Shaping a minibinder for a Desulfobacterales amidohydrolase

How can a small protein cover a surface that is partly oily and partly polar? On this amidohydrolase from Desulfobacterales, a helix and neighbouring strands present aromatic and aliphatic side chains among amides, hydroxyls and charges. A binder has to shield the greasy parts from water without leaving buried polar groups unpaired. All structures and binding outcomes here are computed, not measured.

Target sequence: MPIIVIDSHYPPSINQDVLTTWLGAMEKYPRPEDLFKTLIQSAVSSNYDGLRVFSAFQTNPGKYEEAAAYFTKFMTSFFHIEDYYYEMSTWATIEEAMESIGAKMPERS

Starting minibinder, 69 residues: PIKVKSLKEALEQIAILSDRLKKKGKLSADEADEARNFGIGLARAMWKNAPGDLEALQQFVEAFDAAAN

A model of the two together, with the target as the first chain:
């Protein structure tokens, strides 16, 4: 089941605008119950360049396209924010990658 | 209006405000937990970038309060 990662970065000066936009987006686009599981809930880091927010969601079987569409729509809420940058990426688990070539994961005890 | 005198107070207020969003039905339990984690993370990051800036924390908590209304 593919993992969707949303990784964003922005200067601290727009932090309040990002927060209020995020809260509004959560209300406008409620989290679907059956598309994915949250692995990382908006982990926040800071450095001299600004704030970085990282989220990861494991899509449920057969739900990748719907989950990706949901997050794409959700992120449109942020298009008005100058200096807000994000990247949405899709990751396979090592088990999924091995199955696609007909291999099995080594067992570990 | 919410007044905060420390980072600890700001984090406590964010937790209360996140729970209010859940109780009002604006967010599900999982969504409110995500909002709490996000708000706490942002407040800690703001404090790290500008230690002692209580006015910035106050404004941030007030923005959260307005959104949670």
């Amino acid at each position: 089941m593919p993992i969707i990662v949303i990784d964003s970065h922005y200067p601290p000066s727009i932090n309040q605008d990002v927060l209020t936009t995020w809260l509004g987006a959560m209300e406008k686009y409620p989290r679907p119950e059956d598309l994915f599981k949250t692995l990382i809930q908006s982990a926040v880091s800071s450095n001299y360049d600004g704030l970085r927010v990282f989220s990861a969601f494991q899509t449920n079987p057969g739900k990748y396209e719907e989950a990706a569409a949901y997050f794409t729509k959700f992120m449109t809420s942020f298009f008005h924010i100058e200096d807000y940058y994000y990247e949405m990426s899709t990751w396979a688990t090592i088990e999924e990658a091995m199955e696609s070539i007909g291999a099995k994961m080594p067992e570990r005890s | 209006p919410i007044k905060v005198k420390s980072l600890k107070e700001a984090l406590e207020q964010i937790a209360i405000l996140s729970d209010r969003l859940k109780k009002k039905g604006k967010l599900s339990a999982d969504e409110a937990d995500e909002a709490r984690n996000f708000g706490i993370g942002l407040a800690r990051a703001m404090w790290k970038n500008a230690p002692g800036d209580l006015e910035a924390l106050q404004q941030f908590v007030e923005a959260f309060d307005a959104a949670a209304n």

Each mutant is made from the current lead, initially the starting design, and compared with it. Every replacement is in the binder.

Binder F38, in helix 2, lies against target W22, S42, V44 and V53. How should the F38->Q mutant rank against the current lead?

Prediction: Far below it. The mutant cannot be placed on the target with confidence. A polar amide is probably a poor substitute for a phenyl ring on this largely hydrophobic patch, and the lead is unchanged.

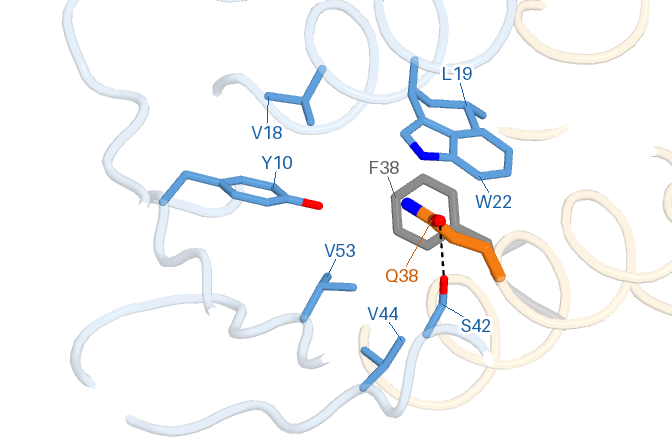
F38->Q beside target W22, S42, V44 and V53, with the old side chain gray, the new one orange and target residues blue. In every panel, a dashed line is a polar contact in that particular model; the text goes by what most predictions agree on, which may be fewer bonds.

Binder E31 touches target M26 and R31 and hydrogen bonds to the R31 backbone, while binder L42 meets target N15, L19 and V44. Do E31->Q and L42->N leave binding better or worse?

Prediction: Worse, so the pair is set aside. Q31 shifts its hydrogen bond to the backbone of target M26 and loses R31. N42 trades nonpolar packing for hydrogen bonds to target Y10 and N15. Removing a negative charge near an arginine may hurt, but neither replacement is tested alone.

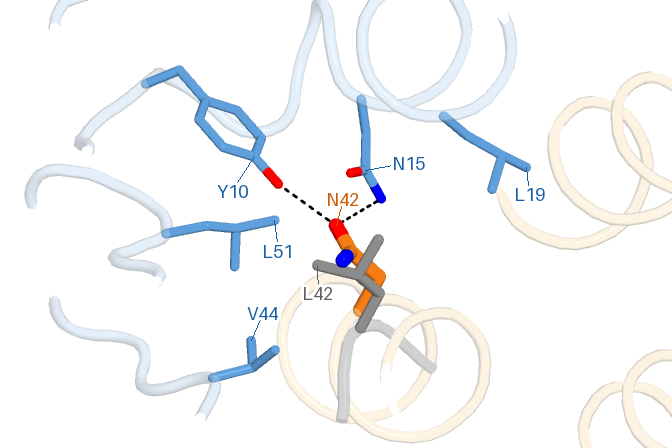
L42->N among target Y10, N15, L19 and V44.

With binder E31 beside target M26 and R31, and binder F38 on the patch around target W22, do E31->Q and F38->M make a better or a worse binder?

Prediction: A worse binder, and the lead stays. Q31 again bonds to the target M26 backbone instead of R31. M38 keeps target W22, S42 and V53 but misses V44, and binder L42 loses target N15. Both mutants containing Q31 fall behind, which casts suspicion on it, though methionine may also fill the patch less well than a ring.

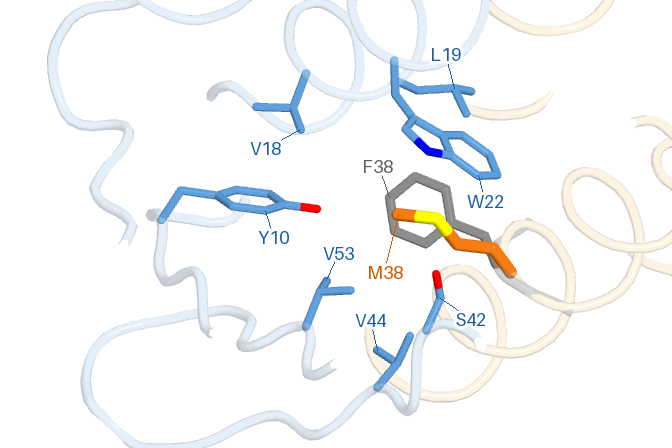
F38->M with target W22, S42, V44 and V53.

Binder L42 rests on target N15, L19 and V44, while N49, further along helix 2, only grazes target P12, S46, N47 and L51. If the binder carried L42->N and N49->Y, would binding get stronger?

Prediction: Yes, it is expected to strengthen, and both replacements enter the current lead. N42 hydrogen bonds to target Y10 and N15, and Y49 lies against target loop residues P12, N47, Y48 and G50. Binder A45 now meets target V44 and S45, and its backbone hydrogen bonds to S46. The broad tyrosine ring plausibly extends the interface onto the loops, although this pair cannot apportion the credit.

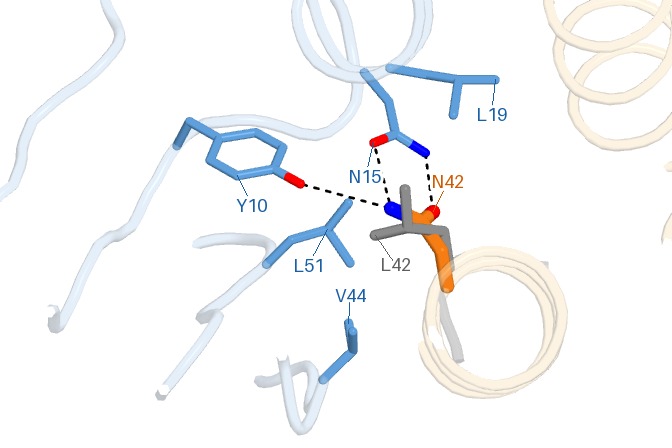
L42->N with target Y10, N15, L19, V44 and L51.

Binder K48, in helix 2, only brushes target S46. Does K48->N cost anything in binding?

Prediction: No cost; modelled binding holds. N48 is just as marginal against target S46, suggesting that neither side chain contributes much. The lead keeps K48.

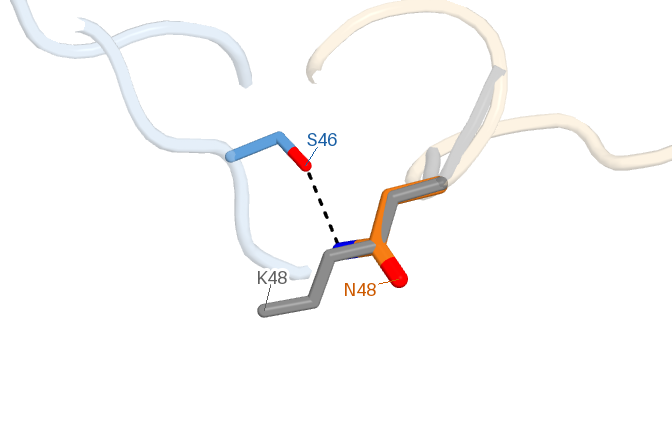
K48->N near target S46.

In the current lead, binder F38 contacts target L19, W22, S42, V44 and V53, and F64 in helix 3 covers target L19 and L23. Where should a mutant with F38->M and F64->W rank?

Prediction: Far below the lead, so neither is kept. M38 again misses target V44, while W64 retains the same partners. Binder N42 gains target L19 and binder M46 gains target P12, but binder A63 loses target Q16. The missing ring at 38, the bulkier ring at 64, or both could spoil the fit.

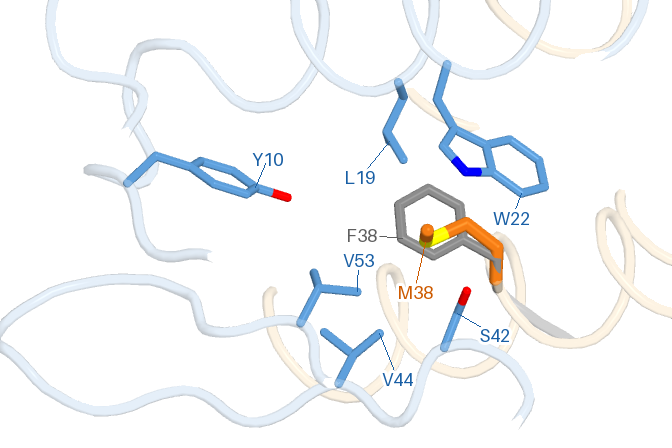
F38->M amid target L19, W22, S42, V44 and V53.

Binder Y49 leans on target P12, N47, Y48 and G50. Does Y49->A leave binding better or worse than in the current lead?

Prediction: Much worse, and Y49 stays. A49 makes no lasting contact, binder F38 loses target V44, and binder A45 loses target V44 and S45. This single replacement shows that the tyrosine matters in the model, probably both gripping the loops and holding helix 2 against the strand.

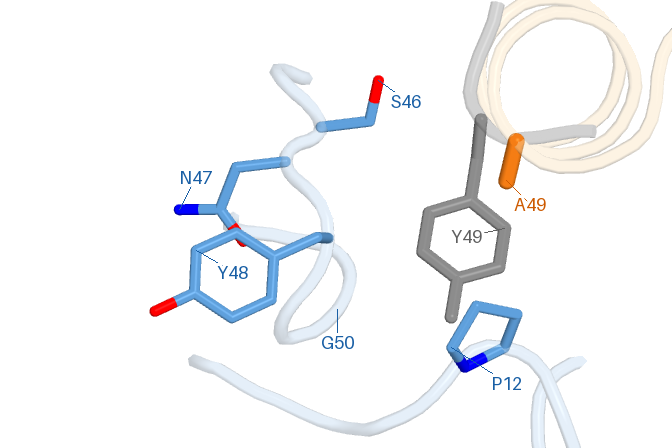
Y49->A beside target P12, N47, Y48 and G50.

Binder A45 sits against target V44 and S45, its backbone hydrogen bonded to target S46. Does A45->H turn this into a better or a worse binder?

Prediction: A far worse binder, for which no reliable bound arrangement emerges. The helix seems to approach the strand so closely that a methyl group fits and an imidazole ring does not. Alanine is retained.

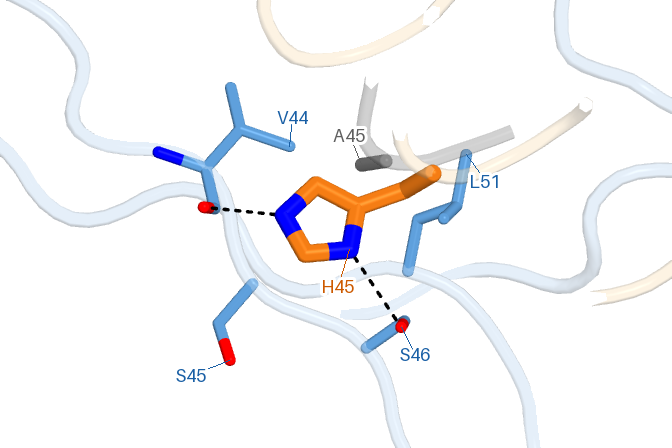
A45->H with target V44, S45, S46 and L51.

Binder L27, in a loop, touches target M26. Would binding get stronger with L27->W?

Prediction: No, it is expected to stay about the same, and L27 remains. W27 spreads over target W22, L23, M26 and E27. Binder K26 gains a salt bridge to target E27, and binder M46 reaches target P12. Binder A45, however, exchanges target V44, S45 and the S46 hydrogen bond for L51. Gains at one end of the interface may be offset at the other.

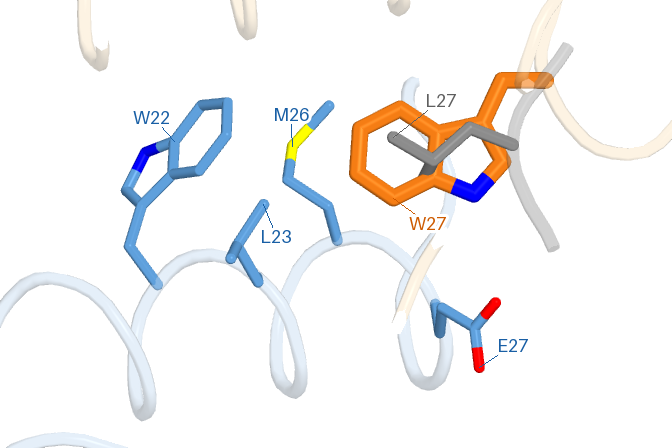
L27->W alongside target W22, L23, M26 and E27.

Binder K48 makes only glancing contact with target S46. Is any binding given up with K48->S?

Prediction: No, computed binding is about equal, and the lead is unchanged. S48 also just skims target S46. Lysine, asparagine and serine behave alike here, as would be expected at the edge of an interface.

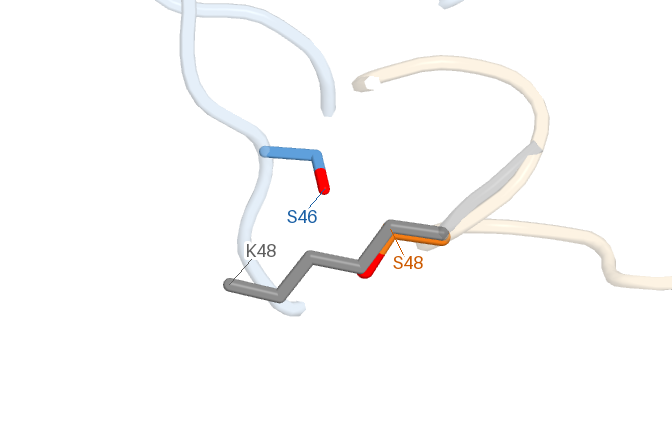
K48->S next to target S46.

Binder loop residue K26 contacts target E27, and A35 in helix 2 rests on target W22. How does a mutant with K26->E and A35->I rank against the current lead?

Prediction: Far below it, and both are dropped. E26 has no stable partner, while I35 touches target W22 and L23. The backbone of binder Q59 gains a hydrogen bond to target Q16, but binder L27 loses target M26 and binder A67 loses target L23. Repulsion between glutamates and wedging by the branched isoleucine are both plausible causes.

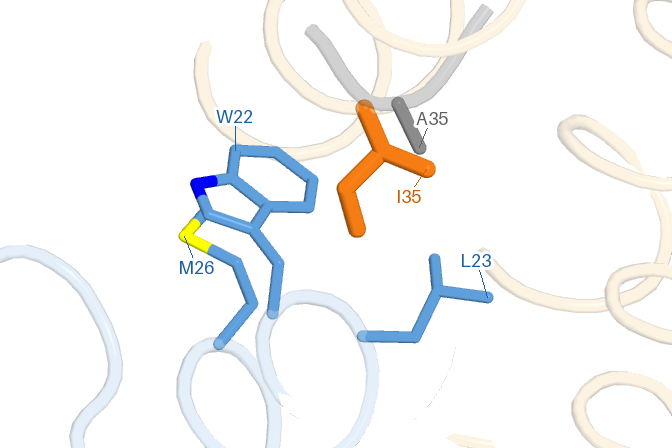
A35->I facing target W22, L23 and M26.

Binder A35 meets target W22, and A63 in helix 3 meets target Q16. Is binding better or worse with A35->I and A63->S?

Prediction: Much worse, so the lead stands. S63 still touches target Q16, and I35 reaches target W22, L23 and M26. Binder E34 and Y49 pick up target M26 and S46 respectively, but binder K26, L27 and F38 lose target E27, M26 and S42. Both mutants containing I35 fare badly and pull L27 off its partner, suggesting crowding, although that replacement is never isolated.

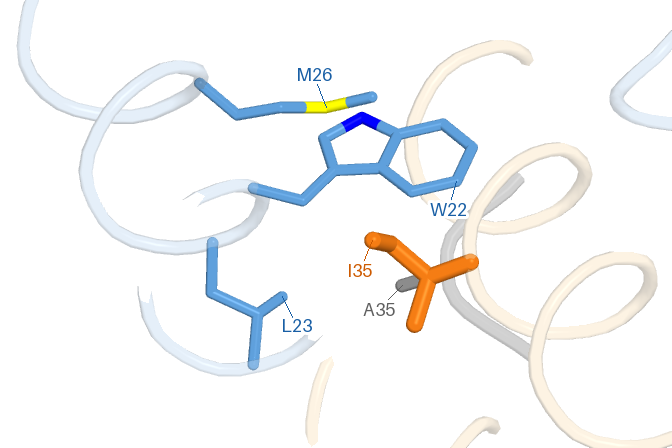
A35->I with target W22, L23 and M26.

Binder L11, in helix 1, has no persistent contact with the target. Does L11->E make a better or a worse binder?

Prediction: A better binder, and E11 joins the current lead. The glutamate has no steady partner on the target either, so contacts do not explain the gain. An effect on the binder's own fold or charge is possible.

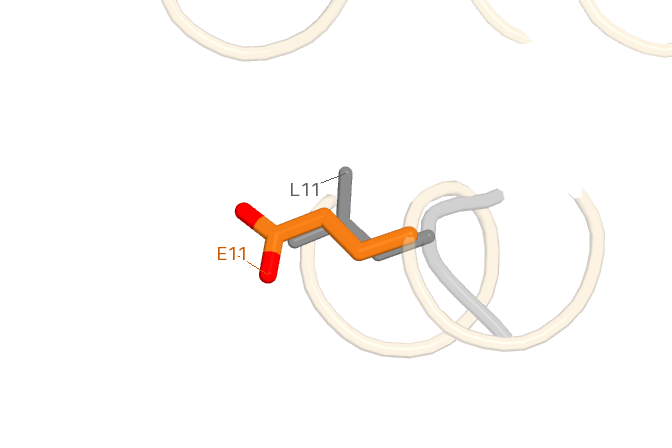
L11->E, with no target residue close enough to be drawn.

Binder F38 nestles among target L19, W22, S42, V44 and V53. If the binder carried F38->P, would it bind more strongly?

Prediction: No, binding is expected to weaken sharply, and no dependable complex is found. Proline removes the aromatic ring and lacks the backbone NH that a helix needs, so it probably damages both packing and shape. F38 is kept.

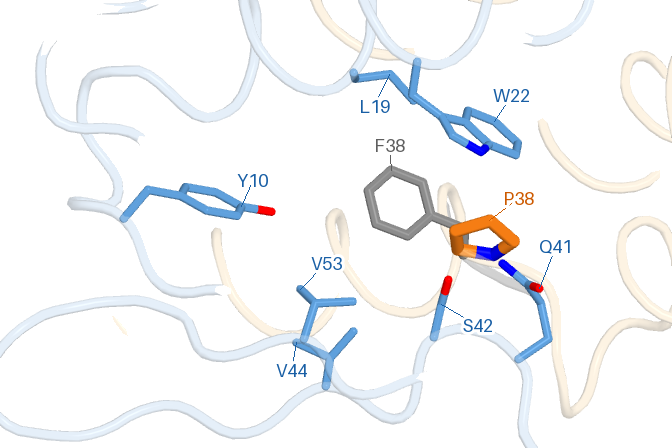
F38->P among target L19, W22, S42, V44 and V53.

Binder F60, in helix 3, lies against target N15 and L19. Does F60->I cost anything in binding?

Prediction: No, it brings a large computed gain, and this mutant becomes the current lead. I60 touches only target L19. Binder N42 and A63 now reach L19 too, and binder M46 gains target P12, while A63 leaves target Q16 and binder F64 leaves L19. The smaller hydrophobic side chain may let the helices settle more snugly around that leucine.

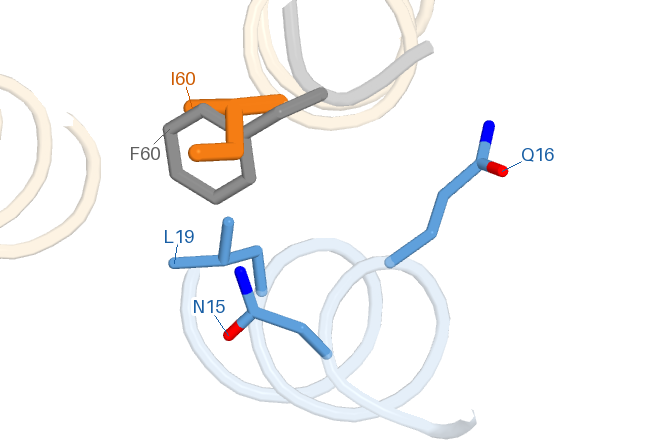
F60->I beside target N15, Q16 and L19.

Binder A35 and F38 both touch target W22, with F38 also covering target L19, S42, V44 and V53. How should a mutant with A35->E and F38->Y rank?

Prediction: Far below the current lead, and neither is adopted. E35 meets target W22 and L23, and Y38 keeps the phenylalanine's partners, but binder L27 loses target M26 and binder A63 loses target L19. A larger, charged residue at 35 or a buried hydroxyl at 38 could be responsible.

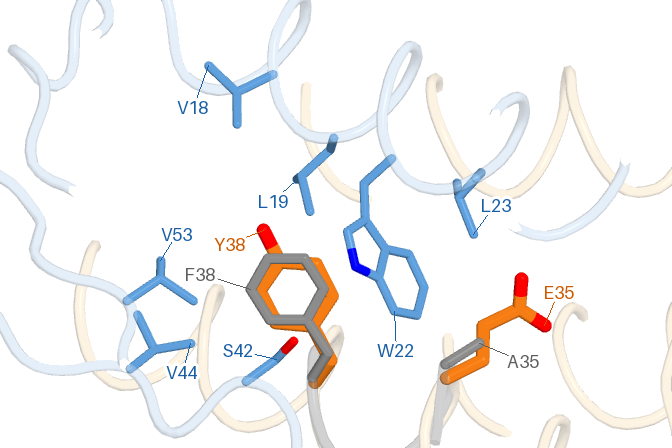
F38->Y and A35->E with target L19, W22, L23, S42, V44 and V53.

The best design overall carries L11->E, L42->N, N49->Y and F60->I, and is predicted to bind far better than the starting design.

Final sequence: PIKVKSLKEAEEQIAILSDRLKKKGKLSADEADEARNFGIGNARAMWKYAPGDLEALQQIVEAFDAAAN

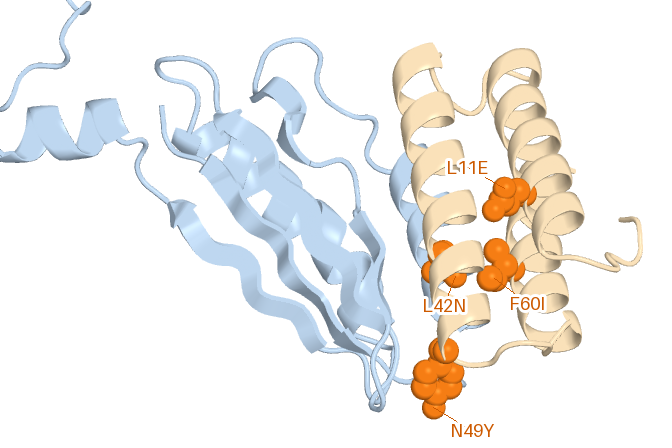
The whole final complex, with the target pale blue, the binder pale orange and side chains that differ from the start as orange spheres.

What does this target want from a binder? The predictions favor aromatic anchors on binder helix 2: phenylalanine at 38 on the hydrophobic patch around target W22, V44 and V53, and tyrosine at 49 against the target loops at P12, N47 and Y48. They favor small alanines at binder positions 35 and 45, where the surfaces appear to come close. Asparagine at 42 supplies hydrogen bonds to target Y10 and N15, though its separate value is untested. On helix 3, they prefer isoleucine to phenylalanine at 60 against target L19, with binder F64 and A67 covering target L23.

At the rim, the favored design keeps binder E31 and E34 beside target R31, and binder K26 beside target E27. Glutamate at binder position 11 is predicted to help from outside the interface, while the replacements tried at 27 and 48 make little difference. The predictions argue against glutamine or proline at 38, trimming 49 to alanine, and bulk at 45 and probably at 35. A larger side chain that touches more of this target does not necessarily improve predicted binding.